The target was a flagellar protein from Alcanivoracaceae, possibly a single domain of it.

Target sequence: MTDATDARDGKAVSPERVLVAYELLLTRSLRMLASARAQDWDALVDEQTRYVMEVEWLARHEQSVALPLDAVERKAVLLARMLENEREVRACLTARRDELGQLLGTSMRQRELGRAYRPRRPLPVDIHPLFDPDKP

Starting nanobody, numbered sequentially along the chain: QVQLQESGGGSVQAGGSLRLSCVASGSSTSFDVMDWYRQAPGKQRELVAGIYLDDRTRYGDFVKGRFTISRDNAKNTVYLQMDSLKPEDTAVYYCAAFYFDDAGKGYEYWGHGTQVTVSS

Predicted complex (target, then binder):
């Protein structure tokens, strides 16, 4: 009984589980966007970390699953929404980078050398394996 | 180990209402997603409603505002309020839960299902 309700790494997953994972990814994507809009970069990093791990889970398990046709269409809608969210998050990150460059450039313009002063917190990773613009 | 127990199913006339409950027991881990699915004989299992960790909800297209999913995290319980029931809603309704741990390992749990029968 209980063994049939447990999922373990390495076991075949159900088509329902794959769709649920995509729905959860959309939730993560929206949390990332909300964090980026709020300029809460620590939260953005945390959500991105979870997002990447969940994407990797899908990459490992999805290939063993045949999705029905309506599920394939739902997946495509979810991926399109997540791609749009990613574009906006990248726009937020670019704007933040430019803002910091202006602040640093204003004070560093007279001292400008080839040496980089970049003792800042790492920015979130911008790229994840499931959303390659060159692939479907 | 986690167990999901559905309740609240039964027989009702068309136009009636039922409230399904799904209680999770065992693990103290909060779930990332809790869903309701249904399956009628000879049909594929289909999503009825889902509730995600930010309390966002999603419904199958056939629901058209008739059902409402909610949860009580203190009781590890998810609910499905079903109003304006139609004979085509007759199916076994399953509760499911999904969780990713800190290492990215995914866990999926399914209940045994509860029968809902809507008479015309």
């Amino acid at each position: 009984m209980t063994d049939a309700t447990d999922a373990r790494d390495g076991k075949a997953v159900s088509p329902e589980r794959v769709l649920v994972a995509y729905e959860l990814l959309l939730t993560r994507s929206l949390r990332m966007l909300a964090s980026a809009r709020a300029q809460d970069w620590d939260a953005l990093v945390d959500e991105q970390t979870r997002y990447v791990m969940e994407v990797e889970w899908l990459a490992r398990h999805e290939q063993s699953v045949a999705l029905p046709l309506d599920a394939v269409e739902r997946k495509a809608v979810l991926l399109a929404r997540m791609l749009e969210n990613e574009r906006e998050v990248r726009a937020c990150l670019t704007a933040r980078r430019d803002e910091l460059g202006q602040l640093l450039g204003t004070s560093m313009r007279q001292r400008e050398l080839g040496r980089a002063y970049r003792p800042r917190r790492p920015l979130p990773v911008d790229i994840h394996p499931l959303f390659d613009p060159d692939k479907p | 180990q986690v167990q999901l127990q559905e309740s609240g199913g039964g027989s009702v006339q068309a136009g009636g209402s039922l409230r399904l409950s799904c209680v999770a027991s065992g693990s103290s881990t909060s779930f990332d997603v809790m869903d309701w699915y249904r399956q009628a004989p000879g049909k594929q299992r289909e999503l009825v409603a889902g509730i995600y960790l930010d309390d966002r909800t999603r419904y199958g297209d056939f629901v058209k505002g008739r059902f409402t999913i909610s949860r009580d995290n203190a009781k590890n319980t998810v609910y499905l309020q079903m109003d304006s029931l139609k004979p085509e809603d007759t199916a076994v309704y399953y509760c499911a839960a999904f969780y990713f741990d800190d290492a990215g390992k995914g866990y999926e749990y399914w209940g045994h299902g509860t029968q809902v029968t809507v008479s015309s």

All structures and effects on binding described here are a prediction model's presumably reasonable guesses, and none was measured.

The first mutant carried A103G in CDR3, where alanine had only grazed target M53. The calculation favored it, and it became the parent. Glycine grazed M53 too, while binder D32 lost its salt bridge to target R28 and moved away from the like charge of target E54. The contacts did not clearly explain the gain, though a more flexible loop may have helped.

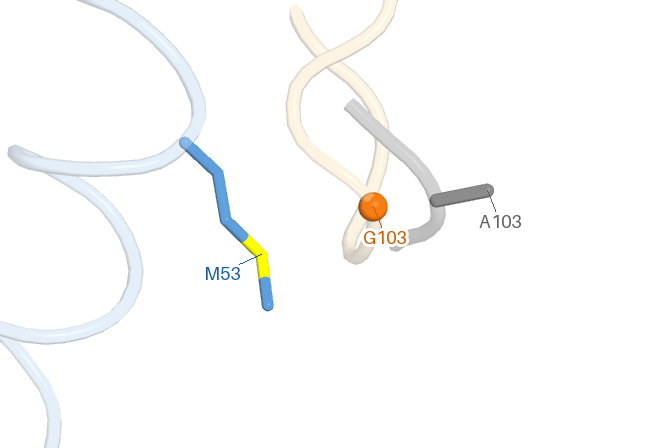
A103G near target M53, with the old side chain gray, the new one orange and target residues blue. In every panel, a dashed line is a polar contact in that particular model; the discussion ignores those that don't recur across predictions.

F100I and G106R came together in CDR3. F100 had rested against target A21, L24, E54 and W57, and G106 had brushed target R8, D9 and W57. The pair was disfavored. I100 touched E54 and made a backbone hydrogen bond to target R50. R106 reached W57 and formed a salt bridge with E54, but lay near target R17, and binder F98 lost contact with L24 and W57. Repulsion or lost packing may have been the cost, but neither edit was isolated.

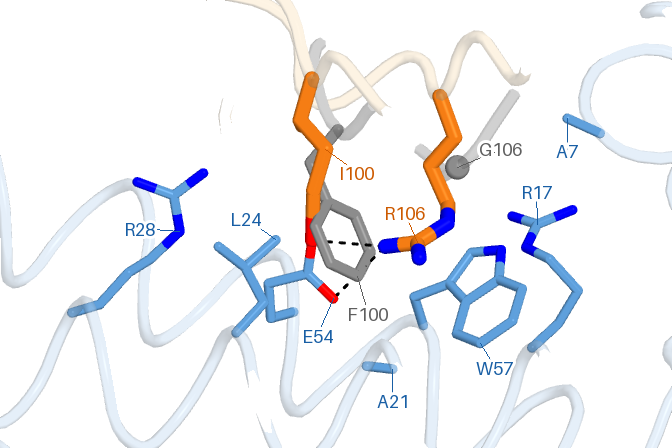
F100I and G106R among target R17, A21, L24, E54 and W57.

The next mutant combined R58G in CDR2 with E108D in CDR3. R58 had formed a salt bridge with target E16, and E108 had lain against target R17, pairing with its charge. The calculation strongly disfavored this combination and gave no reliable binding pose. Disturbing both charge pairs at once was a plausible cause.

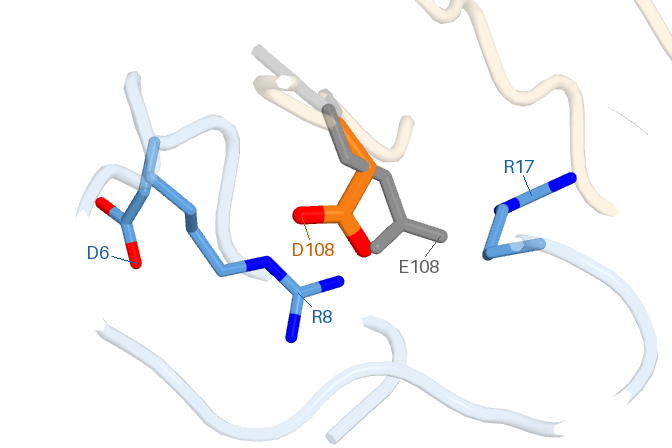
E108D laid onto the parent's pose, near target D6, R8 and R17.

E108D was then paired with G106E, shortening the partner of target R17 and replacing the glycine that skimmed target R8, D9 and W57. This mutant was disfavored. D108 kept the salt bridge, and E106 packed against W57 and hydrogen-bonded to it. However, the pose shifted, and binder Y37, Y52 and F98 lost packing with target E16, L24 and W57, respectively, which may have outweighed the new contacts.

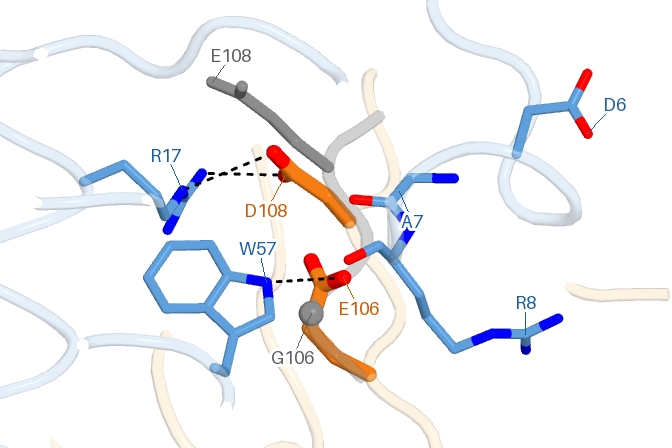
E108D and G106E with target R8, R17 and W57.

K105Y put an aromatic ring at a CDR3 position where lysine had made only glancing contact with target W57. The parent was favored over it. Y105 settled against target R8, but binder Y52 lost target L24 and binder D32 came near the like-charged target E54. These indirect changes may have cost more than the ring supplied.

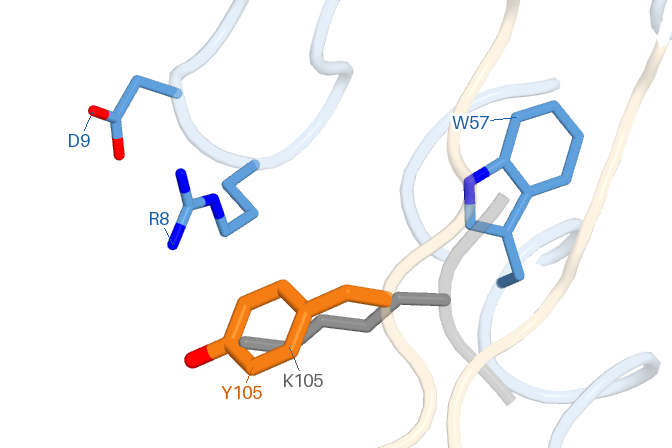
K105Y beside target R8, D9 and W57.

R58S, made alone, replaced the CDR2 arginine paired with target E16. It was strongly disfavored by the calculation. The nanobody could not be placed with confidence, suggesting that the modelled interface depended on a long, positive side chain here.

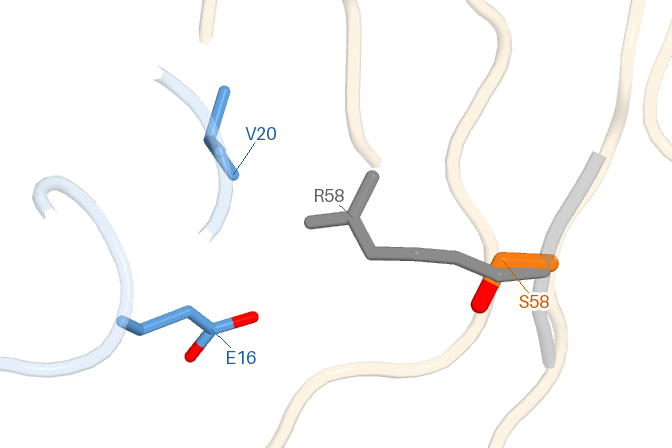
R58S laid onto the parent's pose, near target E16 and V20.

Another mutant joined D54E in CDR2 to G104A in CDR3. D54 had packed against target T27 and hydrogen-bonded to it, while G104 had lightly touched target M53, E54 and W57. The calculation strongly favored the pair, and both edits entered the parent. E54 of the binder merely grazed target R31, whereas A104 packed against M53 and made a backbone hydrogen bond to target R60. Binder Y52 moved from target L24 onto T27, and binder D32 regained its bridge to target R28. Better seating of either loop could have accounted for the gain.

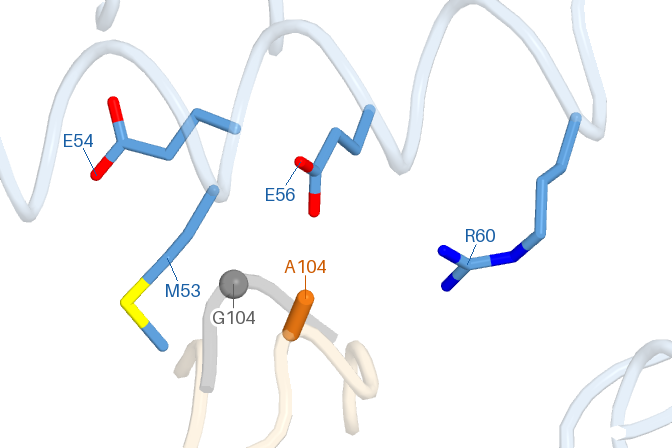
G104A with target M53, E54, E56 and R60.

G106S added a small polar side chain where the CDR3 glycine had just reached target W57. The calculation was indifferent, so the parent stayed. Serine packed against W57 and hydrogen-bonded to target R17, but binder E108 lost its salt bridge to that arginine. The exchange appeared to be about even.

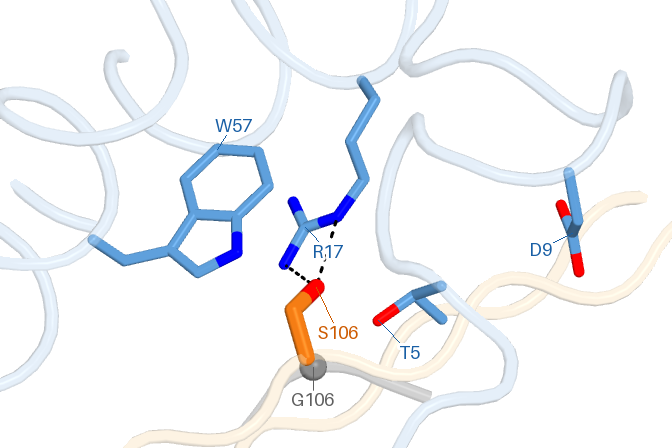
G106S near target T5, D9, R17 and W57.

Y52R and R58K both altered CDR2. Y52 had lain against target E23 and T27, and R58 in this parent bridged to E23 while touching the like-charged target R74. The mutant was disfavored. Both new residues formed salt bridges with E23, but the pose moved, and binder D32 and L53 lost their contacts with target R28. Extra charge pairing apparently did not make up for the lost packing.

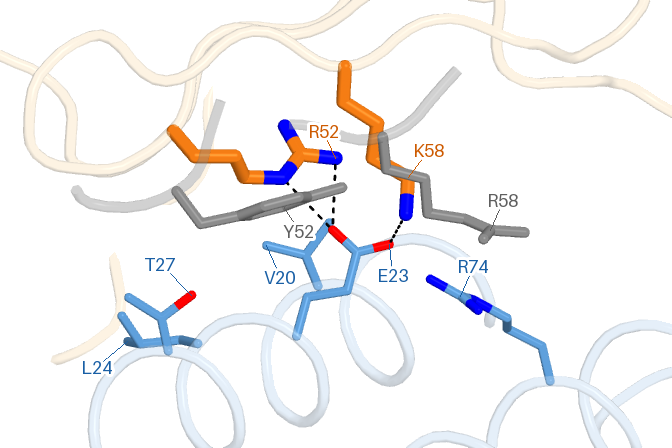
R58K and Y52R with target E23, T27 and R74.

D35A in CDR1 was tried with L53Y in CDR2. D35 had scarcely met target V20, whereas L53 had nestled among target L24, T27, R28 and R31. The calculation disfavored the result. A35 had no lasting target contact, and Y53 retained only T27 and R31. The larger ring may have fitted this helix face less well than leucine, though removing the aspartate could also have mattered.

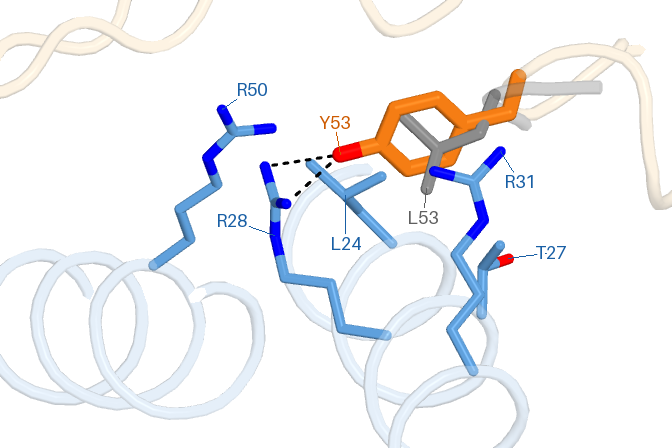
L53Y among target L24, T27, R28 and R31.

K105E reversed the charge of a CDR3 lysine lying at the edge of contact with target D9 and R60. It was neither favored nor disfavored, and was not kept. E105 formed a salt bridge with R60, perhaps worth little because water competes well for charges at the rim of an interface.

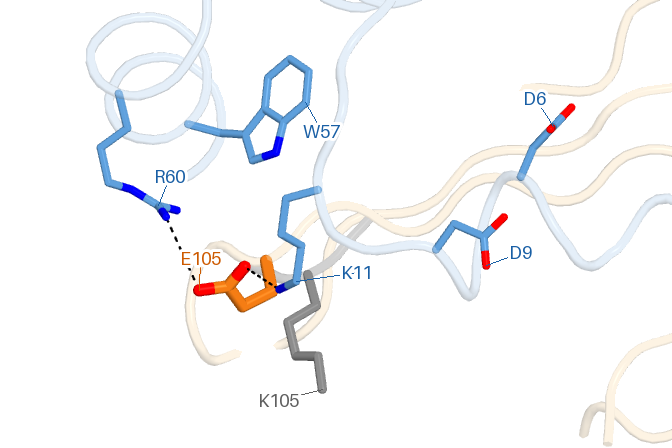
K105E near target D9, K11, W57 and R60.

D102G removed a CDR3 carboxylate that had paired with target R50. The mutant came out level with the parent, which was retained. G102 only brushed target M53, and the pose shifted, with binder E108 trading its salt bridge to target R17 for hydrogen bonds to target S14. Such rearrangement may have offset the missing charge pair.

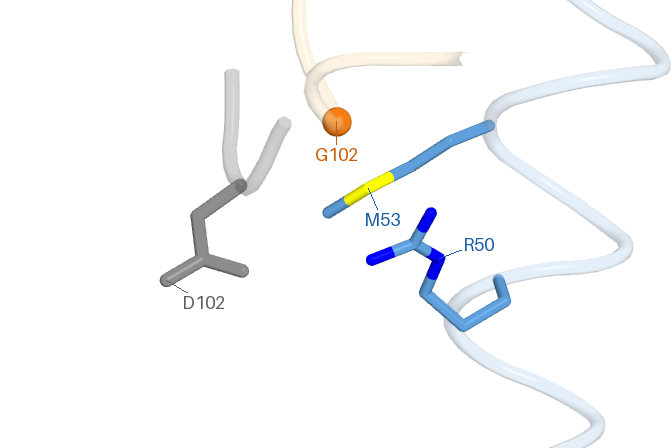
D102G beside target R50 and M53.

F100I returned in CDR3, now with the reversion A104G. F100 had packed against target L24, E54 and W57, and A104 against target M53. This mutant was favored by the calculation and became the parent. I100 covered M53, E54 and W57, both positions kept their backbone hydrogen bonds to target R50 and R60, and binder D35 gained a salt bridge to target R17. Isoleucine may have taken over the M53 contact from alanine. Since F100I had been disfavored alongside G106R, any benefit probably depended on its surroundings.

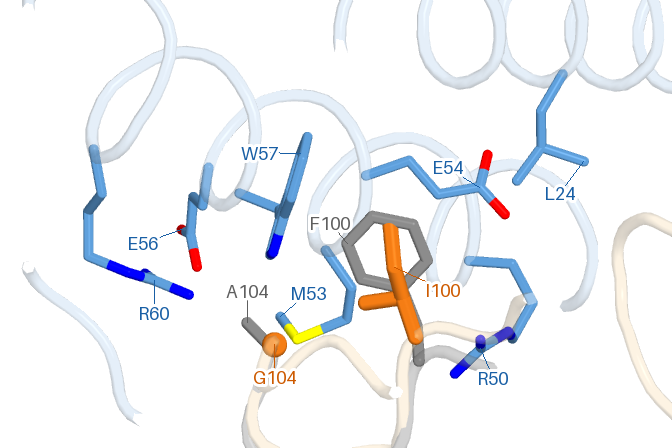
F100I and A104G with target R50, M53, E54, W57 and R60.

Y52N in CDR2 was combined with K105S in CDR3. The tyrosine had rested on target E23 and T27, and the lysine had skimmed target R8, D9, W57 and R60. The calculation strongly disfavored the mutant, and no trustworthy pose emerged. Loss of the aromatic ring seemed the likelier cause, since position 105 had tolerated glutamate, but the edits were not separated.

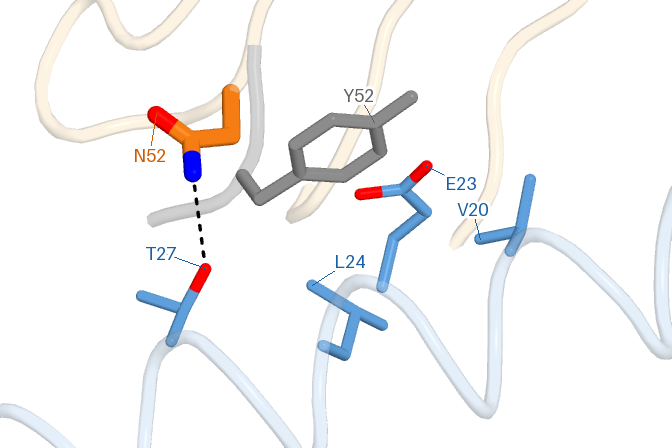
Y52N near target V20, E23, L24 and T27.

R56K in CDR2 came with I100V in CDR3. R56 had stretched across target L26, T27 and L30, near target R74 and R81, hydrogen-bonding to T27 and to the backbone of target E23 while pairing with its charge. I100 had touched target M53, E54 and W57. The pair was strongly disfavored, leaving no dependable model of the complex. Lysine cannot reproduce arginine's spread of hydrogen bonds, and valine offers less surface than isoleucine, so either could have been responsible.

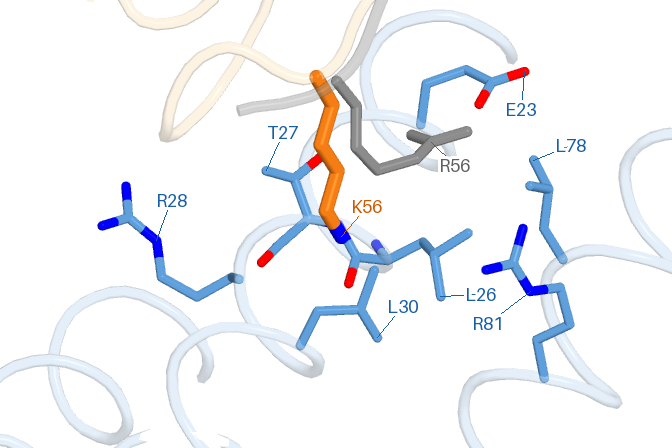
R56K laid onto the parent's pose, among target E23, L26, T27, L30 and R81.

R58N in CDR2 and E108N in CDR3 replaced charges with short amides. R58 had bridged to target E23, and E108 had bridged to target R17 while sharing a backbone hydrogen bond with target T5. The parent was favored by a wide margin. The mutant had no convincing pose, consistent with the other mutants that had lost the positive charge at position 58.

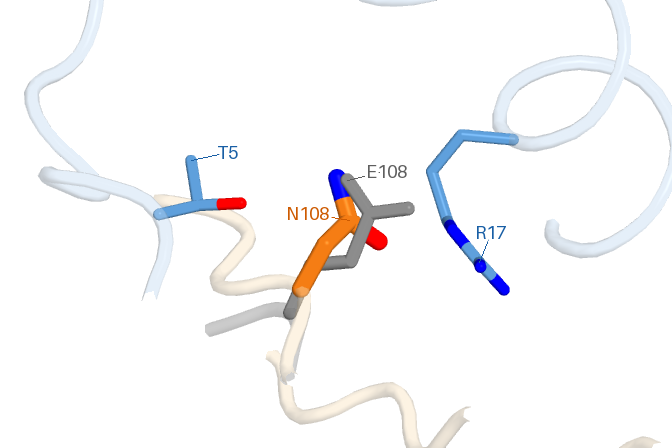
E108N laid onto the parent's pose, beside target T5 and R17.

The best design was the parent produced by F100I and A104G. It differed from the start by D54E, F100I and A103G, was strongly favored over it by the calculation, and had a confidently predicted interface.

Final sequence: QVQLQESGGGSVQAGGSLRLSCVASGSSTSFDVMDWYRQAPGKQRELVAGIYLEDRTRYGDFVKGRFTISRDNAKNTVYLQMDSLKPEDTAVYYCAAFYIDDGGKGYEYWGHGTQVTVSS

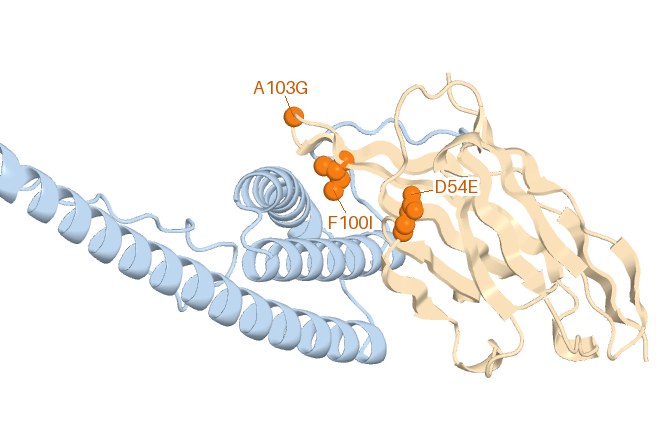
The whole final complex, with the target pale blue, the binder pale orange and the side chains that differ from the start as orange spheres.

Overall, the predictions favored a binder whose CDR2 lay along the target helix from E23 to R31. There, binder R56 and R58 paired with target E23, while an aromatic Y52 and an aliphatic L53 supplied packing. The evidence was clearest for R58, where a single edit to serine was strongly disfavored. In CDR1, binder V33 covered target V20 and L24, and the acidic D32 and D35 faced target arginines.

In CDR3, the predictions favored hydrophobic F98 and I100 around target W57, glycines at 103 and 104 in that setting, and a glutamate at 108 reaching target R17. Salt bridges from binder positions 102 and 105 made little computed difference. The changes to avoid were short neutral residues at 58 and tyrosine at 105. On the weaker evidence of paired edits, the predictions also argued against replacing Y52, L53, R56 or E108, shrinking I100, or placing a large charged residue at 106.